# Designing a minibinder for a HutD family protein

The target is a HutD family protein from Gammaproteobacteria, possibly a single domain of it. The binder is a 64-residue miniprotein with two helices.

Target sequence: MIKIIRKKSFKKIPWKNGKGSTLELAINEGGSLADFDWRLSIATVDEDGAFSDFAGYNRNLVLIEGNGIVLHHNEQQVDRLEKLLTFSTFDGASKTTAELISGPITDFNLMTKTESFSGSVETYRGIHQVTIRNSQLCFIYGLSTSLEIYSTNHSAHRQVASGDLVQLLSDGESGYSVAGQDLIIVYINRR

Starting binder: NLKEILKIIKKLFLKQWKYLFKLQQSSDKNSKNSKEYKKAEKIFQILFRIKVKLEKELEEEEKK

Here is the predicted structure of the unmutated complex.
């Protein structure tokens, strides 16, 4: 089943520190920021600083706008995100600080509760067609142009505006293929 | 006109997309490295760019 979540329905949540905002694209039913199984969000970062602690969660952070960000994890590992659609995967309990390379950035976040869910991102810079892997839950986000998606048995075909979120729910039988430019594909499975 | 041309391009694009998918299924290893796949993928890229350009041109015309 193909579900389209329109960008105008996303919830904008200002940070408590006033230094940025989070746009919540999707969250599991019954979830809240205090306790969720998985969450997709877009955040603006307009100054250097520490990220919040999300112990018990795994994070995938994708650069979708801006000139770059450097993430320092636990004073040891460094992830330099200098090109669009590069991403960092890290433990939400990590002591992570951000350093902007040149001006504000926008990132796309996947957080998954590690003990009960696995989550991953795959990104595709430029024009691609991608066969979607089997998963319990899949999201697709296009940055640049509308994307197109169809079931491989021809039962459904949709065109989706850039910035809207596609949700694919497994029904066991249909596979999907997507065609678009500058794509993020999110896979989430219960362990 | 732009609408008619776009309709033709969308048909060609969808046909090429399905062909590319079929090539992936017919080969086991290194299917994306085959000469046939790479050629088909280039044609897919061209059709996608043309489709998007025509969609943008039509959208701009309708905003007037």
């Amino acid at each position: 089943m193909i579900k389209i979540i329109r960008k105008k329905s996303f919830k904008k949540i200002p940070w408590k520190n006033g230094k940025g905002s989070t746009l919540e694209l999707a969250i599991n039913e019954g979830g809240s920021l205090a306790d969720f199984d998985w969450r997709l969000s877009i955040a603006t970062v307009d100054e250097d600083g520490a990220f919040s602690d999300f112990a018990g969660y795994n994070r995938n952070l994708v650069l979708i706008e801006g000139n770059g960000i450097v993430l320092h994890h636990n004073e040891q590992q460094v992830d330099r995100l200098e090109k669009l659609l590069t991403f960092s995967t890290f433990d939400g309990a990590s002591k992570t600080t951000a350093e902007l390379i040149s001006g504000p950035i926008t990132d796309f976040n996947l957080m998954t509760k590690t003990e009960s869910f696995s989550g991953s991102v795959e990104t595709y810079r430029g024009i691609h067609q991608v066969t979607i892997r089997n998963s319990q839950l899949c999201f697709i986000y296009g940055l640049s142009t509308s994307l197109e998606i169809y079931s491989t048995n021809h039962s459904a075909h949709r065109q989706v505006a850039s910035g809207d979120l596609v949700q694919l729910l497994s029904d066991g039988e249909s596979g999907y293929s997507v065609a678009g430019q500058d794509l993020i594909i999110v896979y989430i499975n219960r362990r | 006109n732009l609408k008619e041309i776009l309709k033709i391009i969308k048909k060609l694009f969808l046909k090429q997309w399905k062909y590319l998918f079929k090539l992936q299924q017919s080969s086991d290893k290194n299917s994306k490295n085959s000469k046939e796949y790479k050629k088909a993928e280039k044609i897919f890229q061209i059709l996608f760019r043309i489709k998007v350009k025509l969609e943008k041109e039509l959208e701009e015309e309708e905003k007037k």

The site lies mainly on target strands, around I127–T131, E148–Y150, H157–Q159 and S177–Q181, with nearby loops contributing T145, S146, T152 and H154. All structures and outcomes here are computed predictions, with no experimental measurement behind them. Each mutant is built from, and compared with, the best design so far.

## 1. K10N, K18H

Replacing K10 and K18 in helix 1 leaves predicted binding about the same. Position 10 has no lasting target contact as lysine or asparagine. H18 keeps the lysine's contact with target Y150 and also reaches H154, without evident benefit. The starting design stays.

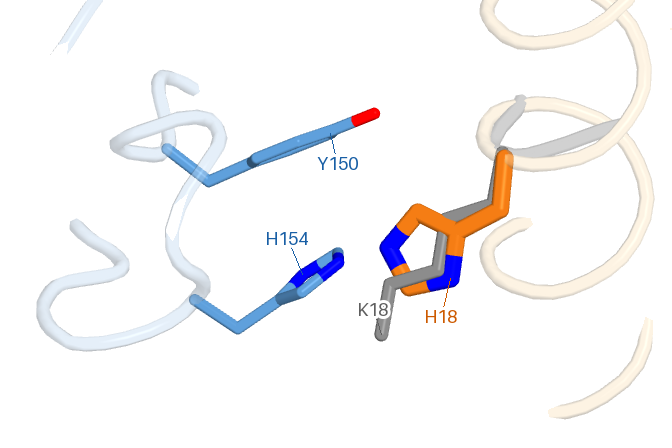
K18H beside target Y150 and H154, with the old side chain gray, the new one orange and target residues blue. Dashes in these pictures mark polar contacts in a single prediction; the text follows the consensus of the predictions, so the two can differ.

## 2. F21Y, Q24L, R49L

This mutant is level with the starting design by the score and is not kept. Y21 retains the phenylalanine's packing against target T131 and T152 and adds S177. L24 cannot make the glutamine's hydrogen bonds to target Q129 and T131, while L49, like the arginine, rests on target I127. Small gains and losses may cancel.

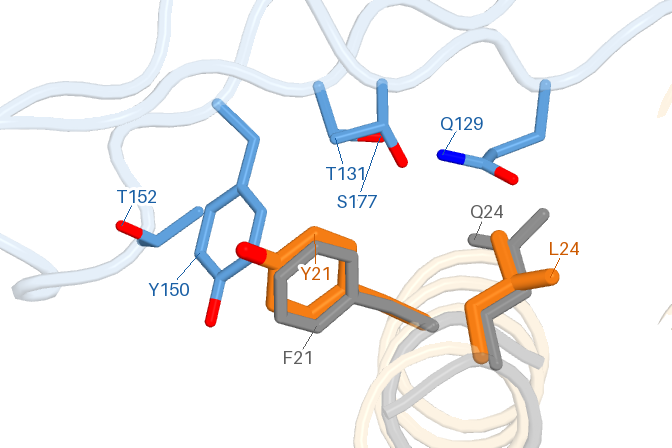
F21Y and Q24L near target Q129, T131, T152 and S177.

## 3. K18H, F48W, V52L

These replacements bring no clear predicted change and are dropped. H18 and L52 keep their predecessors' target partners, Y150 and T145. In helix 2, W48 still covers target I127 and G180, trading Q181 for A179, which suggests there is room for a larger aromatic ring.

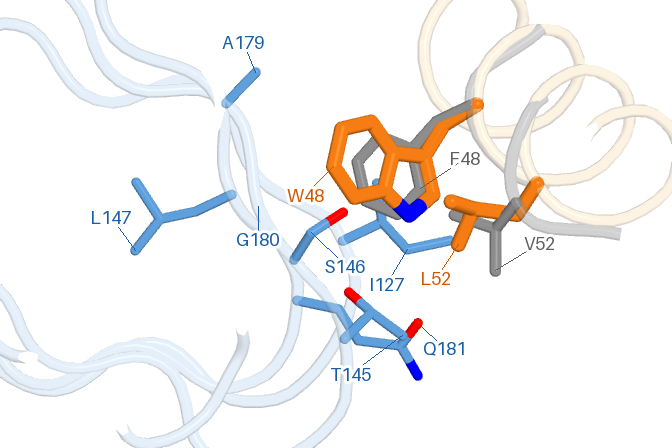
F48W and V52L near target I127, T145, A179 and G180.

## 4. K18N, F48L

The pair is predicted to diminish binding sharply and is discarded. N18 hydrogen-bonds to target Y150, where the lysine packed. L48 holds target I127 and reaches A179 but lets go of G180 and Q181, and binder W17 and Q24 each lose a hydrogen bond. Leucine may be too small to cover this patch, though N18 could share responsibility.

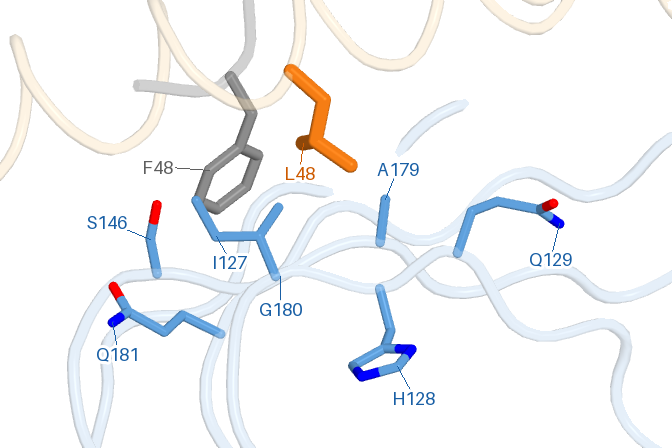
F48L near target I127, A179, G180 and Q181.

## 5. F21N, F44L, F48Y

Replacing these phenylalanines gives a large predicted loss, so the starting design stands. The mutant cannot be placed reliably on the target, leaving its contacts unknown. Originally, F21 lies against target T131 and T152, F44 against H128, Q129 and A179, and F48 against I127, G180 and Q181. Losing the rings at 21 and 44 plausibly removes important packing, but no replacement can be singled out.

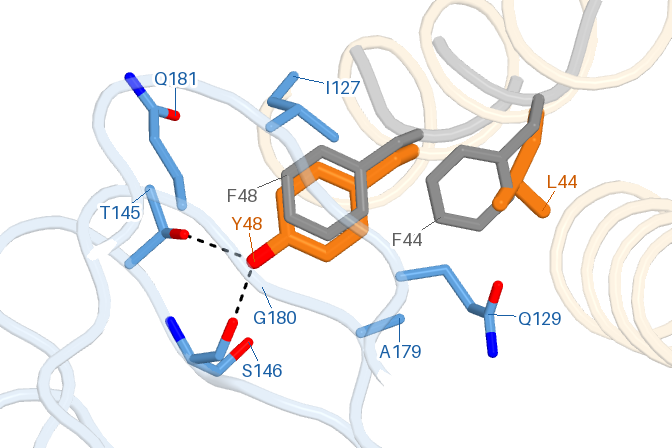
F48Y and F44L near target I127, Q129, A179 and G180.

## 6. W17L, Q24D, V52K

Predicted binding holds roughly steady, and the mutant is not adopted. Binder W17 spans target Q129, E148–Y150 and S177–A179 and hydrogen-bonds to S177, whereas leucine reaches only Q129 and A179. D24 keeps the hydrogen bond to target T131. K52 exchanges valine's packing on target T145 for hydrogen bonds to S146 and a salt bridge with E148. These polar contacts may offset the lost tryptophan surface.

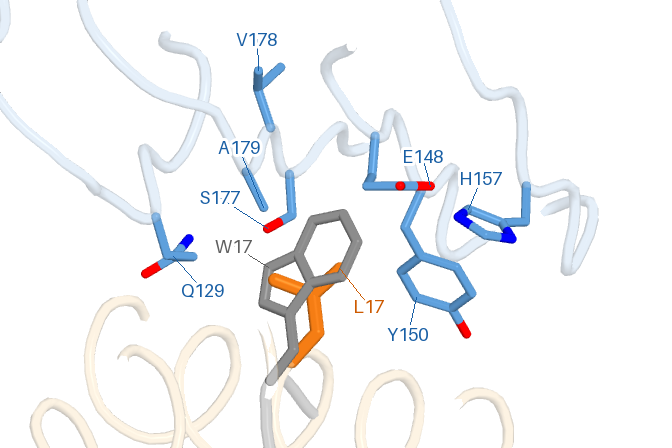
W17L near target Q129, Y150, S177 and A179.

## 7. F44I, F48S, E55S

This combination is predicted to destabilize the complex severely and is set aside. No dependable binding pose emerges. It removes both helix 2 rings from the target patch around I127 and A179, along with the glutamate that hydrogen-bonds to target Q159. As in mutant 5, lost aromatic packing is a likely cause.

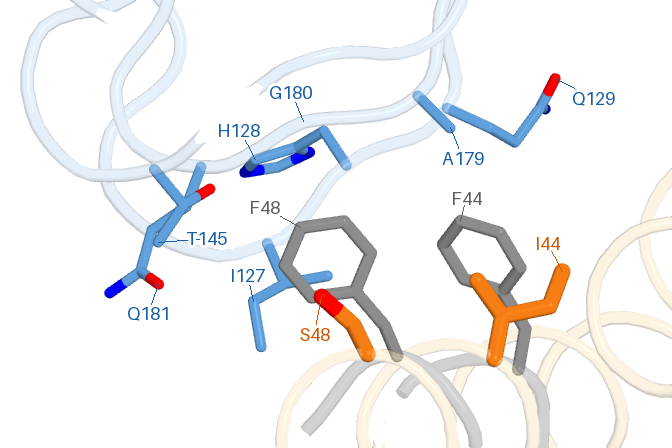
F48S and F44I, laid onto the earlier design's pose, near target I127, A179 and G180.

## 8. L14H, K18H

The two histidines are predicted to boost binding, and this mutant becomes the best design so far. L14 had no lasting target contact, but H14 hydrogen-bonds to target E148 and lies against H157. H18 keeps target Y150 and adds packing and a hydrogen bond with H157. Histidine suits such a surface by pairing a flat ring with polar nitrogens. K18H brought no gain in mutants 1 and 3, so H14, alone or with H18, probably accounts for the improvement.

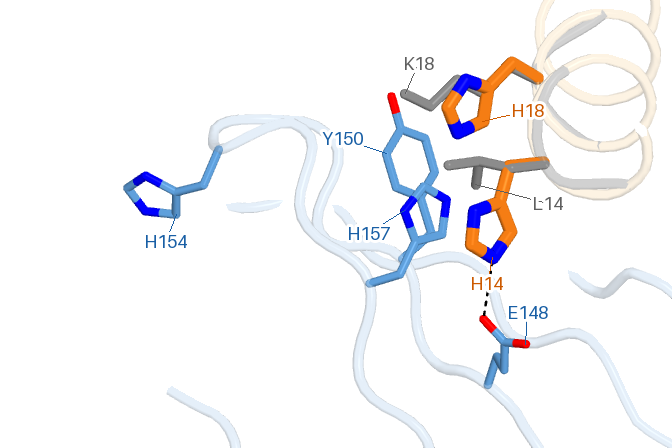
K18H and L14H near target E148, Y150, H154 and H157.

## 9. Q24D, Q45I, V52K

The result is a predicted gain, and all three replacements join the histidines in the best design so far. D24 hydrogen-bonds to target T131, giving up Q129. I45 loses the glutamine's bond to the backbone of target I127 but keeps a nonpolar contact well suited to that residue. K52 leaves target T145 to hydrogen-bond with the side chain and backbone of S146. Binder Q25 and K32 also gain hydrogen bonds, to target T131 and the Q129 backbone. The credit cannot be divided among the replacements.

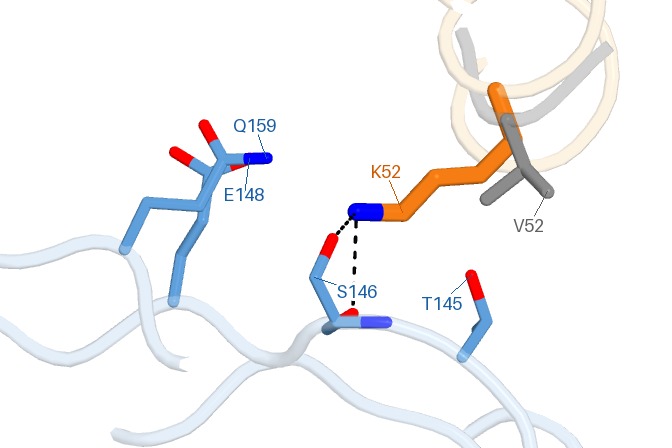
V52K near target T145, S146 and E148.

## 10. K10R, W17M, H18K

This mutant is far inferior by the score and is dropped. R10, like K10, has no stable target partner. K18 packs against target H154, which H18 only grazed. M17 retains target Q129, Y150 and A179 but loses the rest of the tryptophan's footprint, including the S177 hydrogen bond. The new bonds from binder Q25 and K32 also vanish, suggesting that the tryptophan helps seat the binder.

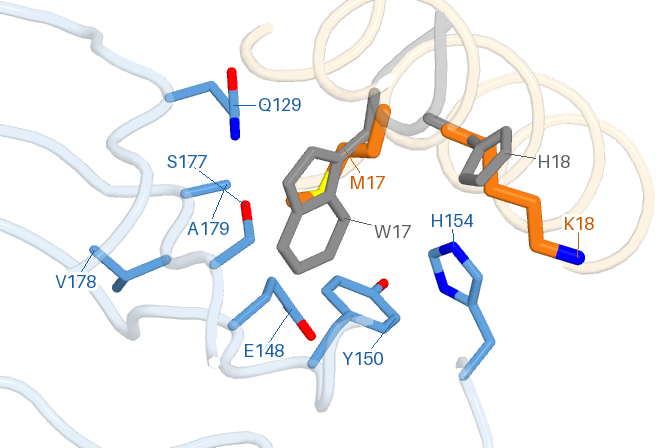
W17M and H18K near target Q129, Y150, H154 and S177.

## 11. W17M, Y19F, N33K

These replacements are predicted to diminish binding and are not carried forward. Position 19 and loop position 33 make no lasting target contact before or after. M17 again reaches only target Q129, Y150 and A179, so the missing indole ring is the likeliest explanation.

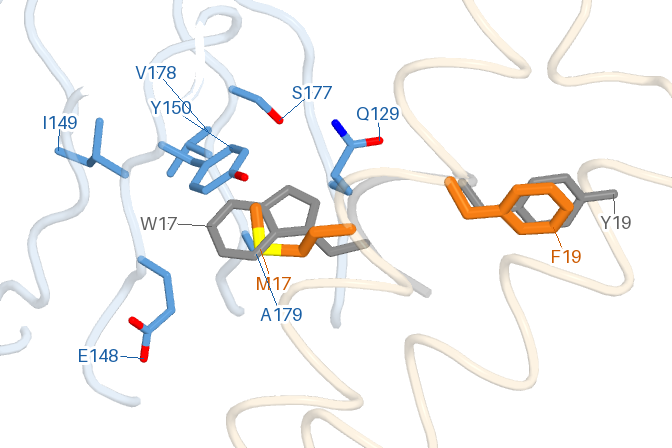
W17M and Y19F, with target Q129, Y150, S177 and A179.

## 12. I5A, S26T

The prediction is essentially unchanged, and mutant 9 remains the best design so far. Neither position 5 in helix 1 nor position 26 in the loop engages the target with either side chain, which fits the outcome.

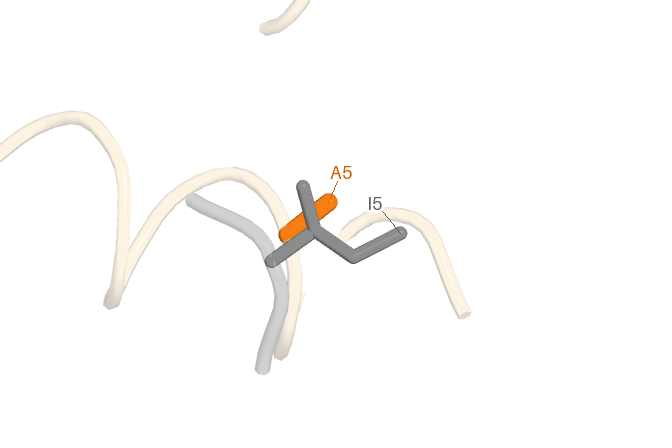
I5A, with no target residue close enough to be drawn.

## 13. W17M, Q25L, K51M

The mutant shows a predicted loss and is passed over. M17 has the same reduced footprint, L25 gives up the hydrogen bond to target T131, and neutral M51 touches target E148 without the lysine's salt bridge. Binder F13 gains contacts with target E148 and Y150, apparently too little to compensate.

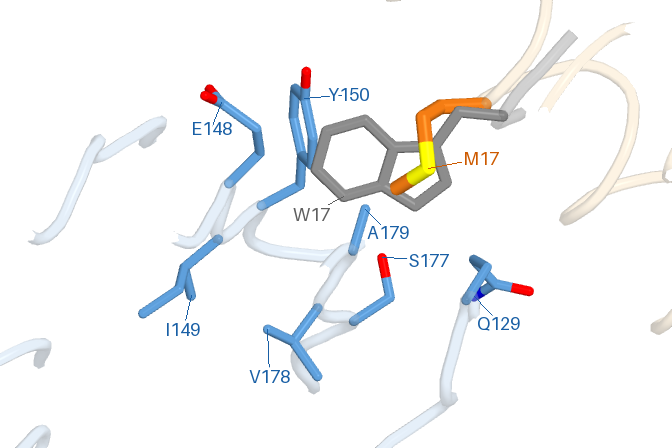
W17M near target Q129, E148, Y150 and S177.

## 14. H18K, Q25L

This pair makes little predicted difference and is not kept. K18 packs against target Y150, which the histidine only brushed, and L25 skims target T131 instead of hydrogen-bonding to it. Both positions appear tolerant, pointing further to W17M in the losses of mutants 10 and 13.

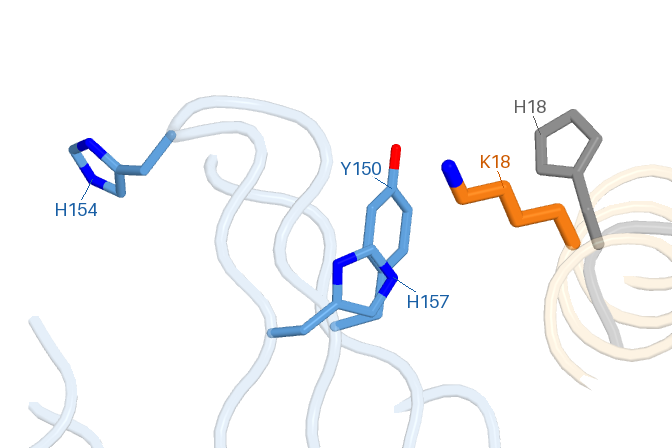
H18K near target Y150, H154 and H157.

## 15. D24I, E55A

The complex is predicted to be strongly destabilized, and both replacements are discarded. I24 cannot hydrogen-bond to target T131, and the bonds from binder Q25 and K32 disappear too. A55 removes a negative charge near target E148, which might be expected to help. Disruption around position 24 may outweigh that relief, but leucine was tolerated there in mutant 2, so the cause is uncertain.

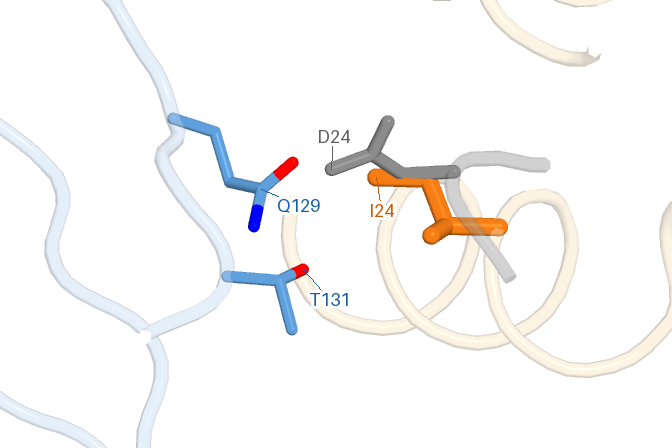
D24I beside target Q129 and T131.

## 16. D24Y, Q25R, E55M

A large predicted loss rules this mutant out. Y24 leans on target T131 without the aspartate's hydrogen bond, R25 loses the glutamine's bond to the same residue, and binder K32 releases the Q129 backbone. M55 sheds the charge near target E148 and scarcely reaches Q159. As in mutant 15, positions 24 and 55 change together, so their effects cannot be separated.

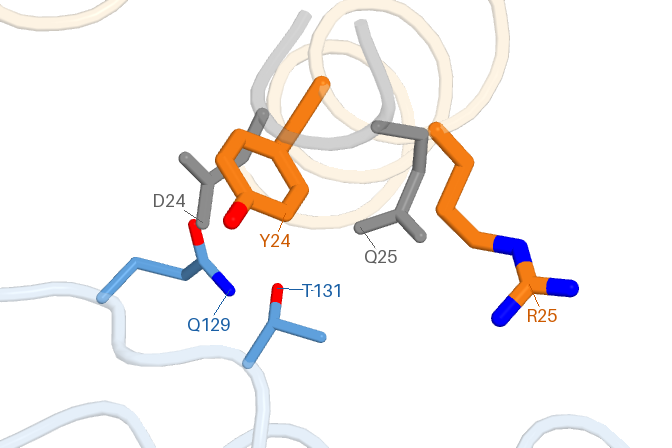
D24Y and Q25R beside target Q129 and T131.

## 17. K10R, W17M

The mutant is markedly inferior by the score and is not retained. M17 again loses the tryptophan's contacts with target E148, I149, H157, S177 and V178. The loss in mutant 10 thus does not require H18K. Both K10R mutants fare worse than the other W17M mutants, which the contacts do not explain, since R10 has no lasting target partner.

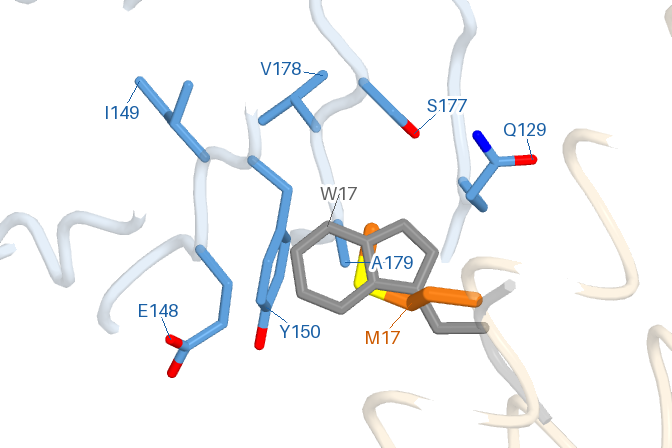
W17M near target E148, I149, S177 and V178.

## What the predictions favor

The best design overall is mutant 9, carrying L14H, K18H, Q24D, Q45I and V52K. It is far superior to the start by the score, and its interface is modelled with confidence.

Final binder: NLKEILKIIKKLFHKQWHYLFKLDQSSDKNSKNSKEYKKAEKIFIILFRIKKKLEKELEEEEKK

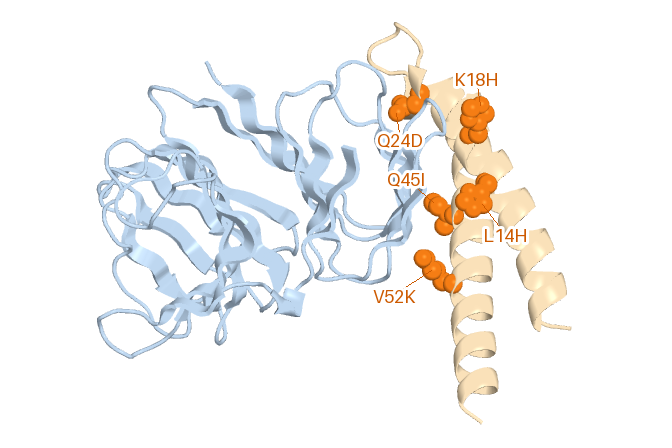
The final complex, with the target pale blue, the binder pale orange and side chains that differ from the start as orange spheres.

The predictions favor an aromatic core. Binder W17 spreads across the target strands and hydrogen-bonds to S177, F21 covers target T131 and T152, and F44 and F48 cover the patch around target I127 and A179–Q181. Tyrosine at 21 and tryptophan at 48 appear acceptable.

Around that core, the favored binder has histidine at 14 against target H157, aspartate at 24 bonding to T131, and isoleucine at 45 on I127. Lysines at 51 and 52 pair with target E148 and S146, respectively. These preferences come from combined replacements or modelled contacts, so each is tentative. Binder positions 5, 18, 25 and 26 seem more forgiving.

The predictions argue against methionine at 17 and smaller, nonaromatic side chains at 21, 44 or 48. Leucine at 17 breaks even only alongside replacements that are also part of a predicted gain. Exchanging D24 for a bulky residue while replacing E55 is also best avoided: despite its like charge near target E148, every mutant lacking E55 shows a large predicted loss, though it is never replaced alone.